# Tuning a minibinder against archaeal Spt5

The target is archaeal transcription elongation factor Spt5.

Target sequence: MIFSYRVTSGQEHIVLDMLVNKIKKAPEGISAVFLFPDVKGYIFVEVLDLATARKLSQGIPHVKGVLPKDVNIEEIVSMAEARAQVITVAKGDQVEFTSGPFKGERAKVIRVDETKDTITIELTEVAVPVPITTKSNTVKLIRRADEA

Starting binder: QNRLRLRVVIVGNFGPPLLFLLSSEDVDDDAEFFGNGVEFDVEFDDVEDLREFLREFEAFREAERNGSGSDKRAFERFRKFASLLLRIRRRRRQ

Predicted structure:
């Protein structure tokens, strides 16, 4: 069975290392542990049952919880596919709205909040730039700020 | 950019053979051995390669877990999984 741990974003690799050290001492009922660097906030474990998953996570910092519903491979692939299609935007990038009242308008990213999955942008074609905060999934990347 | 990265730790009796196969490539990787386990990274060009990898991994793990009367099948599934993994890694190494 595969379960997911909710983990503090940015701490996934540290948590994986701690899980590995714990597994070295008590490997019973554990088959695999894995993460996708691009899928933040989650670590996956293949274990015998939910009780084993919960026991493994005990005493490990940055683990917010164990999701009680097991996941199958197609759900995991779908999560990874969704993250692969999500445009990761950064400060200074040019984006275009794909939904909402500003659909089709272009904007420049002025701030990114990875914790809330929101971005703050300014529309590029208005005389008075007003910051707008929206969810990251309402825009698509047009041009990176770094290299043309 | 549709590249997908996976960091994985496999625990079980086939860890040492898998580590040996991974270490035999031209360039050493981040693969590490611990008891009956191995840790390594994999990059996929697309989602279909990831799906194939995970399906072969699950089939291999299921065969190993259900090893009663299936020891030969567990080894055959391991060979398929290892061959797939080596093919994917070789394409990454250019």
């Amino acid at each position: 069975m595969i379960f997911s741990y909710r983990v503090t974003s940015g701490q996934e690799h540290i948590v994986l290392d701690m899980l590995v050290n714990k597994i070295k001492k008590a490997p019973e009922g554990i088959s695999a542990v894995f993460l996708f660097p691009d899928v933040k906030g989650y670590i996956f474990v293949e274990v015998l049952d939910l009780a084993t998953a919960r026991k493994l996570s005990q005493g490990i910092p940055h683990v917010k919880g164990v999701l009680p519903k097991d996941v199958n491979i197609e759900e995991i692939v779908s999560m990874a596919e969704a993250r692969a299609q999500v445009i990761t935007v950064a400060k200074g990038d040019q984006v275009e709205f794909t939904s909402g009242p500003f659909k089709g308008e272009r904007a420049k990213v002025i701030r990114v909040d990875e914790t809330k999955d929101t971005i703050t942008i300014e529309l590029t074609e208005v005389a008075v730039p007003v910051p707008i905060t929206t969810k990251s999934n309402t825009v698509k990347l047009i041009r990176r700020a770094d290299e043309a | 950019q549709n590249r997908l990265r996976l960091r994985v730790v496999i625990v079980g009796n086939f860890g040492p053979p898998l580590l040996f196969l991974l270490s035999s490539e031209d360039v050493d990787d981040d693969a590490e051995f611990f008891g009956n386990g191995v840790e390594f990274d994999v990059e996929f060009d697309d989602v279909e390669d990831l799906r194939e990898f995970l399906r072969e991994f699950e089939a291999f793990r299921e065969a190993e877990r259900n090893g009663s009367g299936s020891d030969k099948r567990a080894f055959e599934r391991f060979r398929k999984f290892a061959s797939l993994l080596l093919r994917i890694r070789r394409r990454r190494r250019q």

All structures and binding outcomes here are computed predictions, not lab measurements.

## 1. Binder Arg51 and Arg61

Problem: Would I regret ordering valine in place of Arg51 and lysine in place of Arg61?

Solution: Probably; predicted binding gets worse, and the starting design stays the parent. In its second helix, Arg51 forms a salt bridge with target Glu74 and Arg61 hydrogen-bonds to target Ser31. The variant has no reliable pose, so neither change can be singled out.

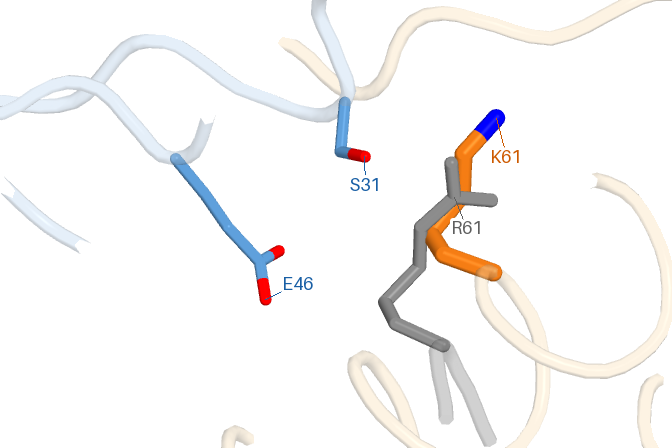
Lysine in place of Arg61 near Ser31 and Glu46, with old side chains gray, new ones orange and target residues blue. Dashes in these pictures mark polar contacts in a single prediction; the text counts only contacts that most of the models share.

## 2. Binder Arg7, Val9 and Val47

Problem: Would lysine in place of Arg7, threonine in place of Val9 and glutamate in place of Val47 hurt binding?

Solution: Yes, they're predicted to hurt badly, leaving no trustworthy pose. The parent's first strand pairs with target Leu35 and Val33 through the backbones of Arg7 and Val9. Val9 also covers target Val20, and Val47 meets target Val77 and Glu81. Adding polarity at these greasy spots may be the trouble.

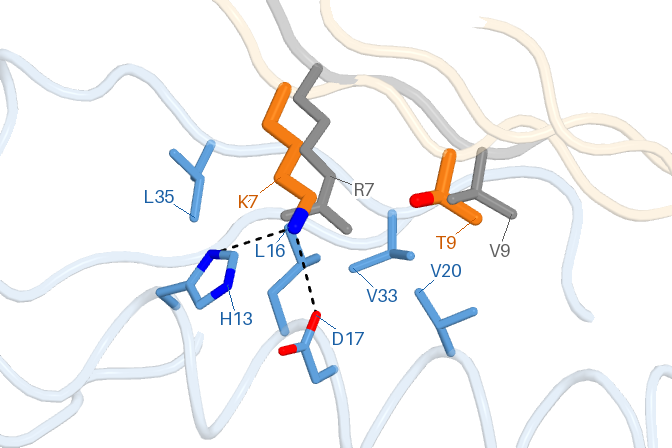
Lysine in place of Arg7 and threonine in place of Val9, near target Leu16, Val20, Val33 and Leu35.

## 3. Binder Leu4

Problem: Is binding gained or reduced with isoleucine in place of Leu4?

Solution: Gained, in the model, and this variant becomes the parent. The side chain trades target Ala80 and Ala84 for Phe36. Isoleucine suits strands, and the aromatic ring may offer better packing. The gain comes despite lost salt bridges to target Asp17 and Glu46.

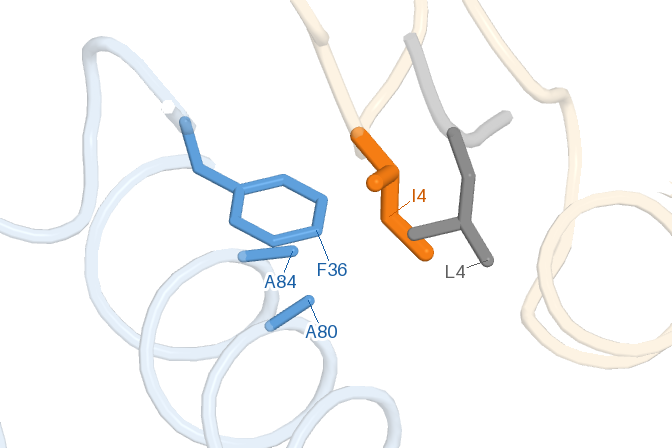
Isoleucine in place of Leu4, with target Phe36, Ala80 and Ala84.

## 4. Binder Glu58

Problem: If we introduce glutamine in place of Glu58, should the binder improve?

Solution: No, expect no meaningful change, so the parent stays. Glutamine keeps the contact with target Ile73 and removes a negative charge near target Glu46. That repulsion apparently costs little.

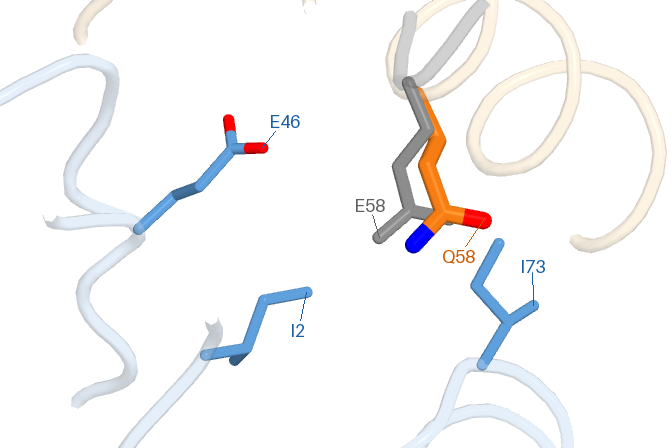
Glutamine in place of Glu58, with target Ile2, Glu46 and Ile73.

## 5. Binder Arg3

Problem: Honestly, is lysine in place of Arg3 bad news?

Solution: No, the prediction is neutral, and the change is dropped. This loop arginine only grazes target Asp38 and Ala84; lysine keeps the charge and still brushes Ala84.

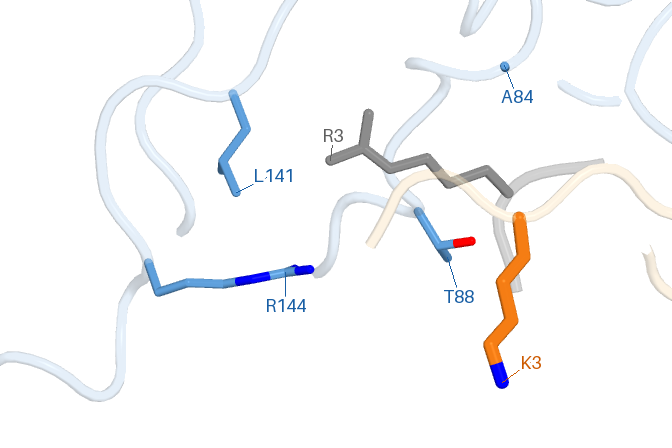
Lysine in place of Arg3, near target Ala84 and Thr88.

## 6. Binder Leu6, Val8 and Val47

Problem: What affinity change is expected with phenylalanine in place of Leu6, histidine in place of Val8 and alanine in place of Val47?

Solution: A large decrease, with no dependable pose. In the parent, Leu6 rests on target Phe34 and Phe36, Val8 sits near target Phe34, and Val47 lies against target Val77. Bulkier residues may crowd the strand while alanine leaves a gap, but their effects can't be separated.

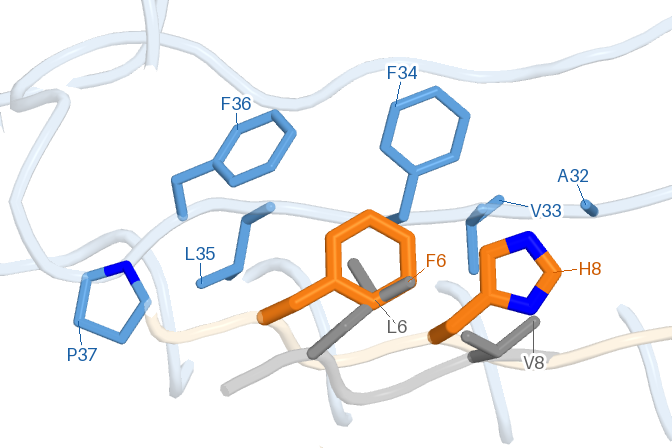
Phenylalanine in place of Leu6 and histidine in place of Val8, near target Phe34 and Phe36.

## 7. Binder Leu50 and Glu58

Problem: Would I regret phenylalanine in place of Leu50 and tyrosine in place of Glu58?

Solution: Probably; modelled binding weakens. Phe50 still touches target Phe36 and Val77, and Tyr58 adds packing on target Glu46. However, binder Arg51 and Arg55 lose their hold on target Glu74, even as salt bridges form elsewhere. The larger rings may shift the helix.

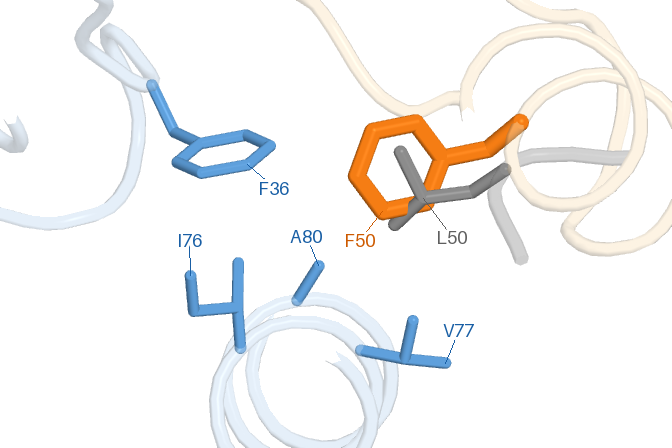
Phenylalanine in place of Leu50, among target Phe36, Ile76, Val77 and Ala80.

## 8. Binder Asn2, Arg3 and Asp29

Problem: Would proline in place of Asn2, lysine in place of Arg3 and glutamate in place of Asp29 weaken the grip?

Solution: No, they're predicted to have no real effect, and none is kept. Pro2 picks up target Ala84, but position 3 remains marginal and position 29 stays clear of the target.

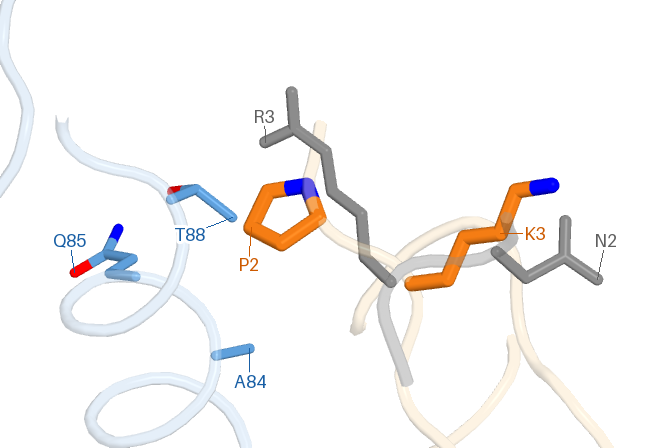
Proline in place of Asn2 and lysine in place of Arg3 near target Ala84 and Gln85, with the old binder overlaid on the new pose.

## 9. Binder Glu43

Problem: Is binding gained or reduced with leucine in place of Glu43?

Solution: Neither, by prediction, so the parent stands. This position on the second strand makes no lasting target contact with either side chain.

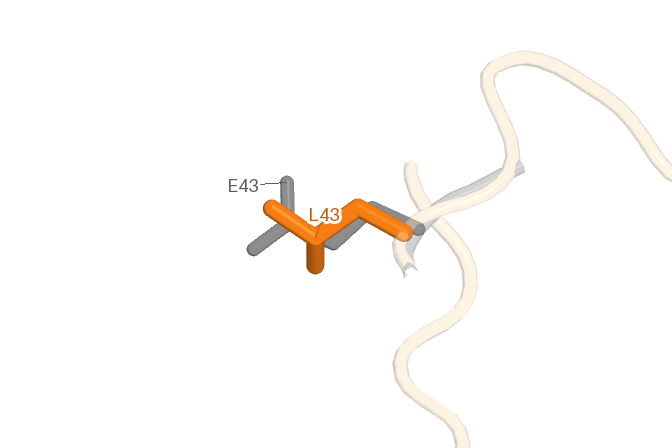
Leucine in place of Glu43, with the old binder overlaid on the new pose and no target residue close enough to draw.

## 10. Binder Arg5 and Leu50

Problem: Should we expect improvement from histidine in place of Arg5 and isoleucine in place of Leu50?

Solution: No, expect a steep decline. His5 stays on target Pro37 but loses the salt bridge to Asp38. Ile50 keeps target Phe36 but loses Val77, and its branching is less comfortable in a helix. Either change could contribute.

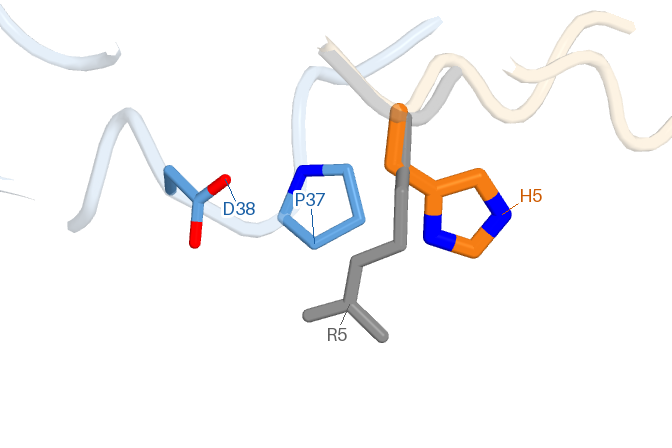
Histidine in place of Arg5, beside target Pro37 and Asp38.

## 11. Binder Arg5, Arg7 and Arg51

Problem: Is it bad news to put lysine in place of Arg5, asparagine in place of Arg7 and glutamate in place of Arg51?

Solution: No, the computed news is neutral, and the parent stays. Salt bridges to target Asp38 and Glu74 vanish, and Glu51 now faces a like charge. Yet Asn7 keeps the backbone bond to target Leu35, and binder Asn36 gains hydrogen bonds to the backbone of target Ile23 and Lys24. The bridges seem dispensable, though these gains may be compensating.

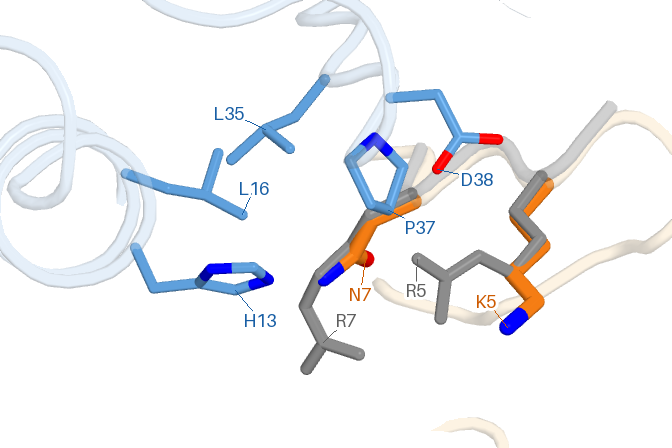
Asparagine in place of Arg7 and lysine in place of Arg5, near target Leu16, Leu35, Pro37 and Asp38.

## 12. Binder Arg7, Glu43 and Arg61

Problem: What should happen to affinity with lysine in place of Arg7, leucine in place of Glu43 and isoleucine in place of Arg61?

Solution: A predicted increase, and all three carry forward. Lys7 keeps the strand pairing and adds target His13, while Leu43 now reaches target Glu114. Ile61 gives up the hydrogen bond to target Ser31 but packs against both Ser31 and Glu46, and binder Arg65 forms a salt bridge with that glutamate. Closer packing may help, though no one change can claim the gain.

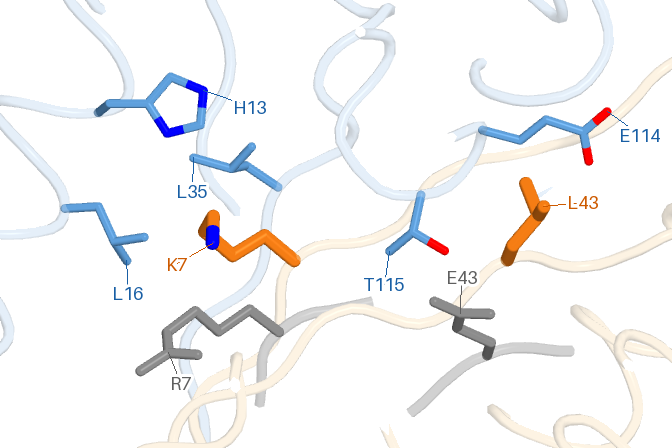
Lysine in place of Arg7 and leucine in place of Glu43, with target His13, Leu16, Leu35 and Glu114.

## 13. Binder Ile10 and Arg92

Problem: Would I regret ordering leucine in place of Ile10 and alanine in place of Arg92?

Solution: No, predicted binding improves, giving a new parent. Leu10, like isoleucine, only skims target Ser31, and Ala92 loses a hydrogen bond to target Thr115. Binder Val9 gains packing on target Val33, but other contacts disappear, so the improvement has no clear explanation.

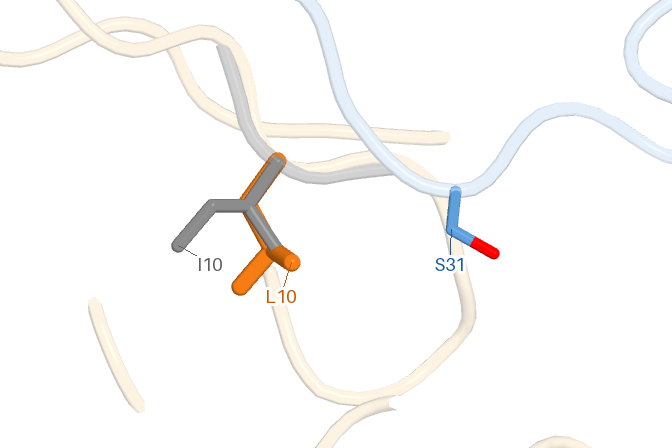
Leucine in place of Ile10, beside target Ser31.

## 14. Binder Arg3, Phe33 and Glu58

Problem: Would lysine in place of Arg3, proline in place of Phe33 and glutamine in place of Glu58 hurt?

Solution: No, the model suggests no real effect, and they are left behind. Neither loop position holds the target. Gln58 removes the repulsion with target Glu46 but loses contact with target Ile2.

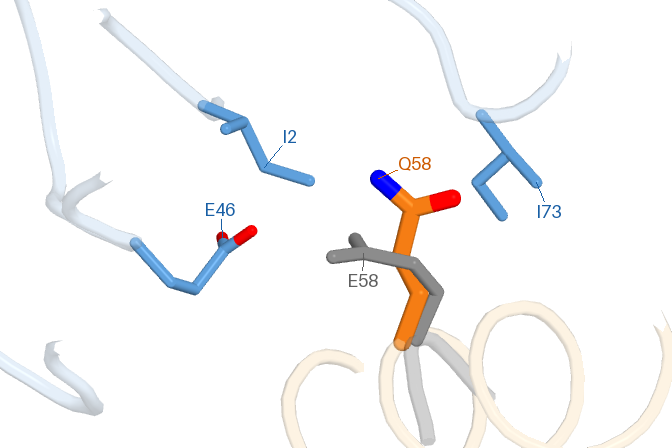
Glutamine in place of Glu58, near target Ile2, Glu46 and Ile73.

## 15. Binder Phe57

Problem: Is binding gained or reduced with valine in place of Phe57?

Solution: Reduced, according to the prediction. The phenyl ring reaches target Ala32, whereas valine falls short. Binder Leu54 and Glu58 also lose target Ile76 and Ile2, respectively, suggesting that the ring helps seat the helix.

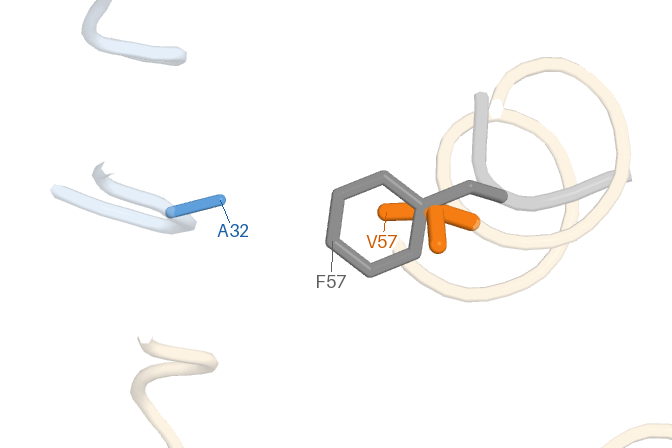
Valine in place of Phe57, with target Ala32.

## 16. Binder Val8 and Arg89

Problem: If we introduce alanine in place of Val8 and phenylalanine in place of Arg89, should binding improve?

Solution: No, expect a decline. Position 8 barely meets the target either way, and position 89 has no lasting contact. Still, binder Val9 and Val11 lose packing on target Val33 and Ile30. Alanine favors strands less than valine and may loosen this one, though Phe89 can't be ruled out.

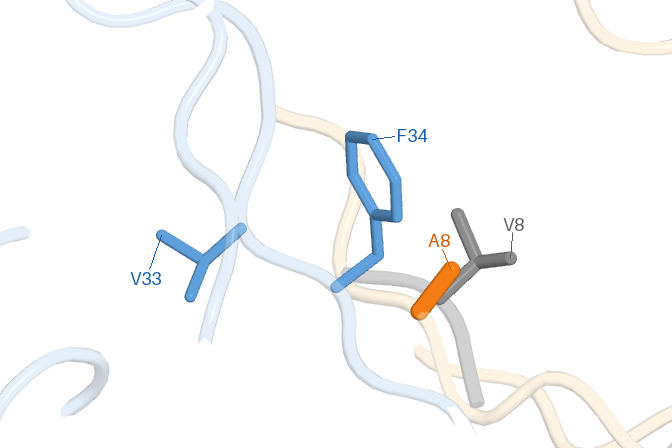
Alanine in place of Val8, near target Val33 and Phe34.

## 17. Binder Glu58

Problem: Is glutamine in place of Glu58, alone on this parent, bad news?

Solution: No, it's predicted to be neutral, and it isn't kept. Relief from target Glu46 again comes with losing target Ile2, while the contact with Ile73 persists.

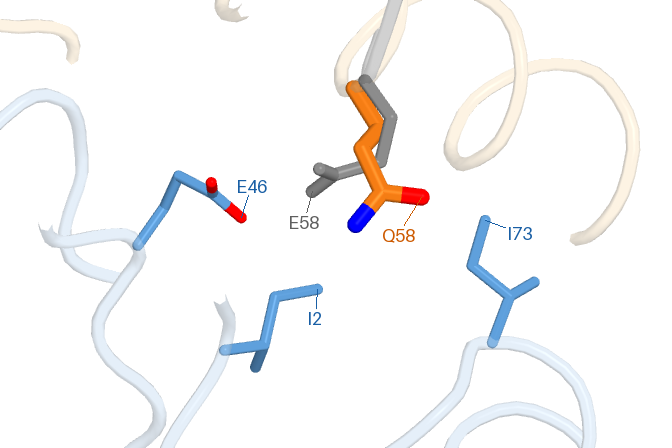
Glutamine in place of Glu58, among target Ile2, Glu46 and Ile73.

## 18. Binder Asp26

Problem: What affinity change is expected with glycine in place of Asp26?

Solution: None to speak of, so the parent stays. Neither residue engages the target from this loop.

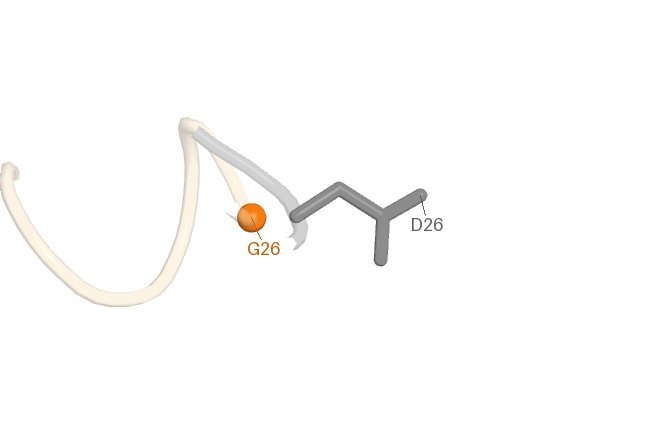
Glycine in place of Asp26, with no target residue close enough to draw.

## What Spt5 wants from a binder

The best design is variant 13, predicted to bind far better than the start. It carries Ile4, Lys7, Leu10, Leu43, Ile61 and Ala92.

Final binder: QNRIRLKVVLVGNFGPPLLFLLSSEDVDDDAEFFGNGVEFDVLFDDVEDLREFLREFEAFIEAERNGSGSDKRAFERFRKFASLLLRIRRRARQ

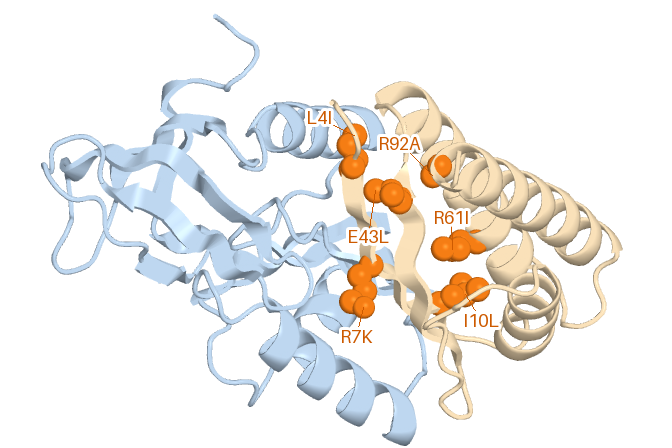
The final complex, with the target pale blue, the binder pale orange and changed side chains as orange spheres.

The predictions favor a binder strand whose positions 7, 9 and 11 pair with the backbone of target Leu35, Val33 and Ser31. Aliphatic side chains fit around that pairing: Ile4 and Leu6 against target Phe36, Val9 against target Val20, and Val11 against target Ile23. Position 7 accepts several polar residues, with lysine in the best design.

On the binder's second helix, they favor Val47, Leu50 and Leu54 over target Ile73, Ile76 and Val77, a large ring at 57 reaching target Ala32, and, less certainly, isoleucine at 61. Individual salt bridges appear to matter less than packing, and neutralizing Glu58 gains nothing.

Avoid shrinking Phe57, and be wary of replacing Val8, Val47 or Leu50: every variant that does so is predicted to bind worse, though always alongside other changes.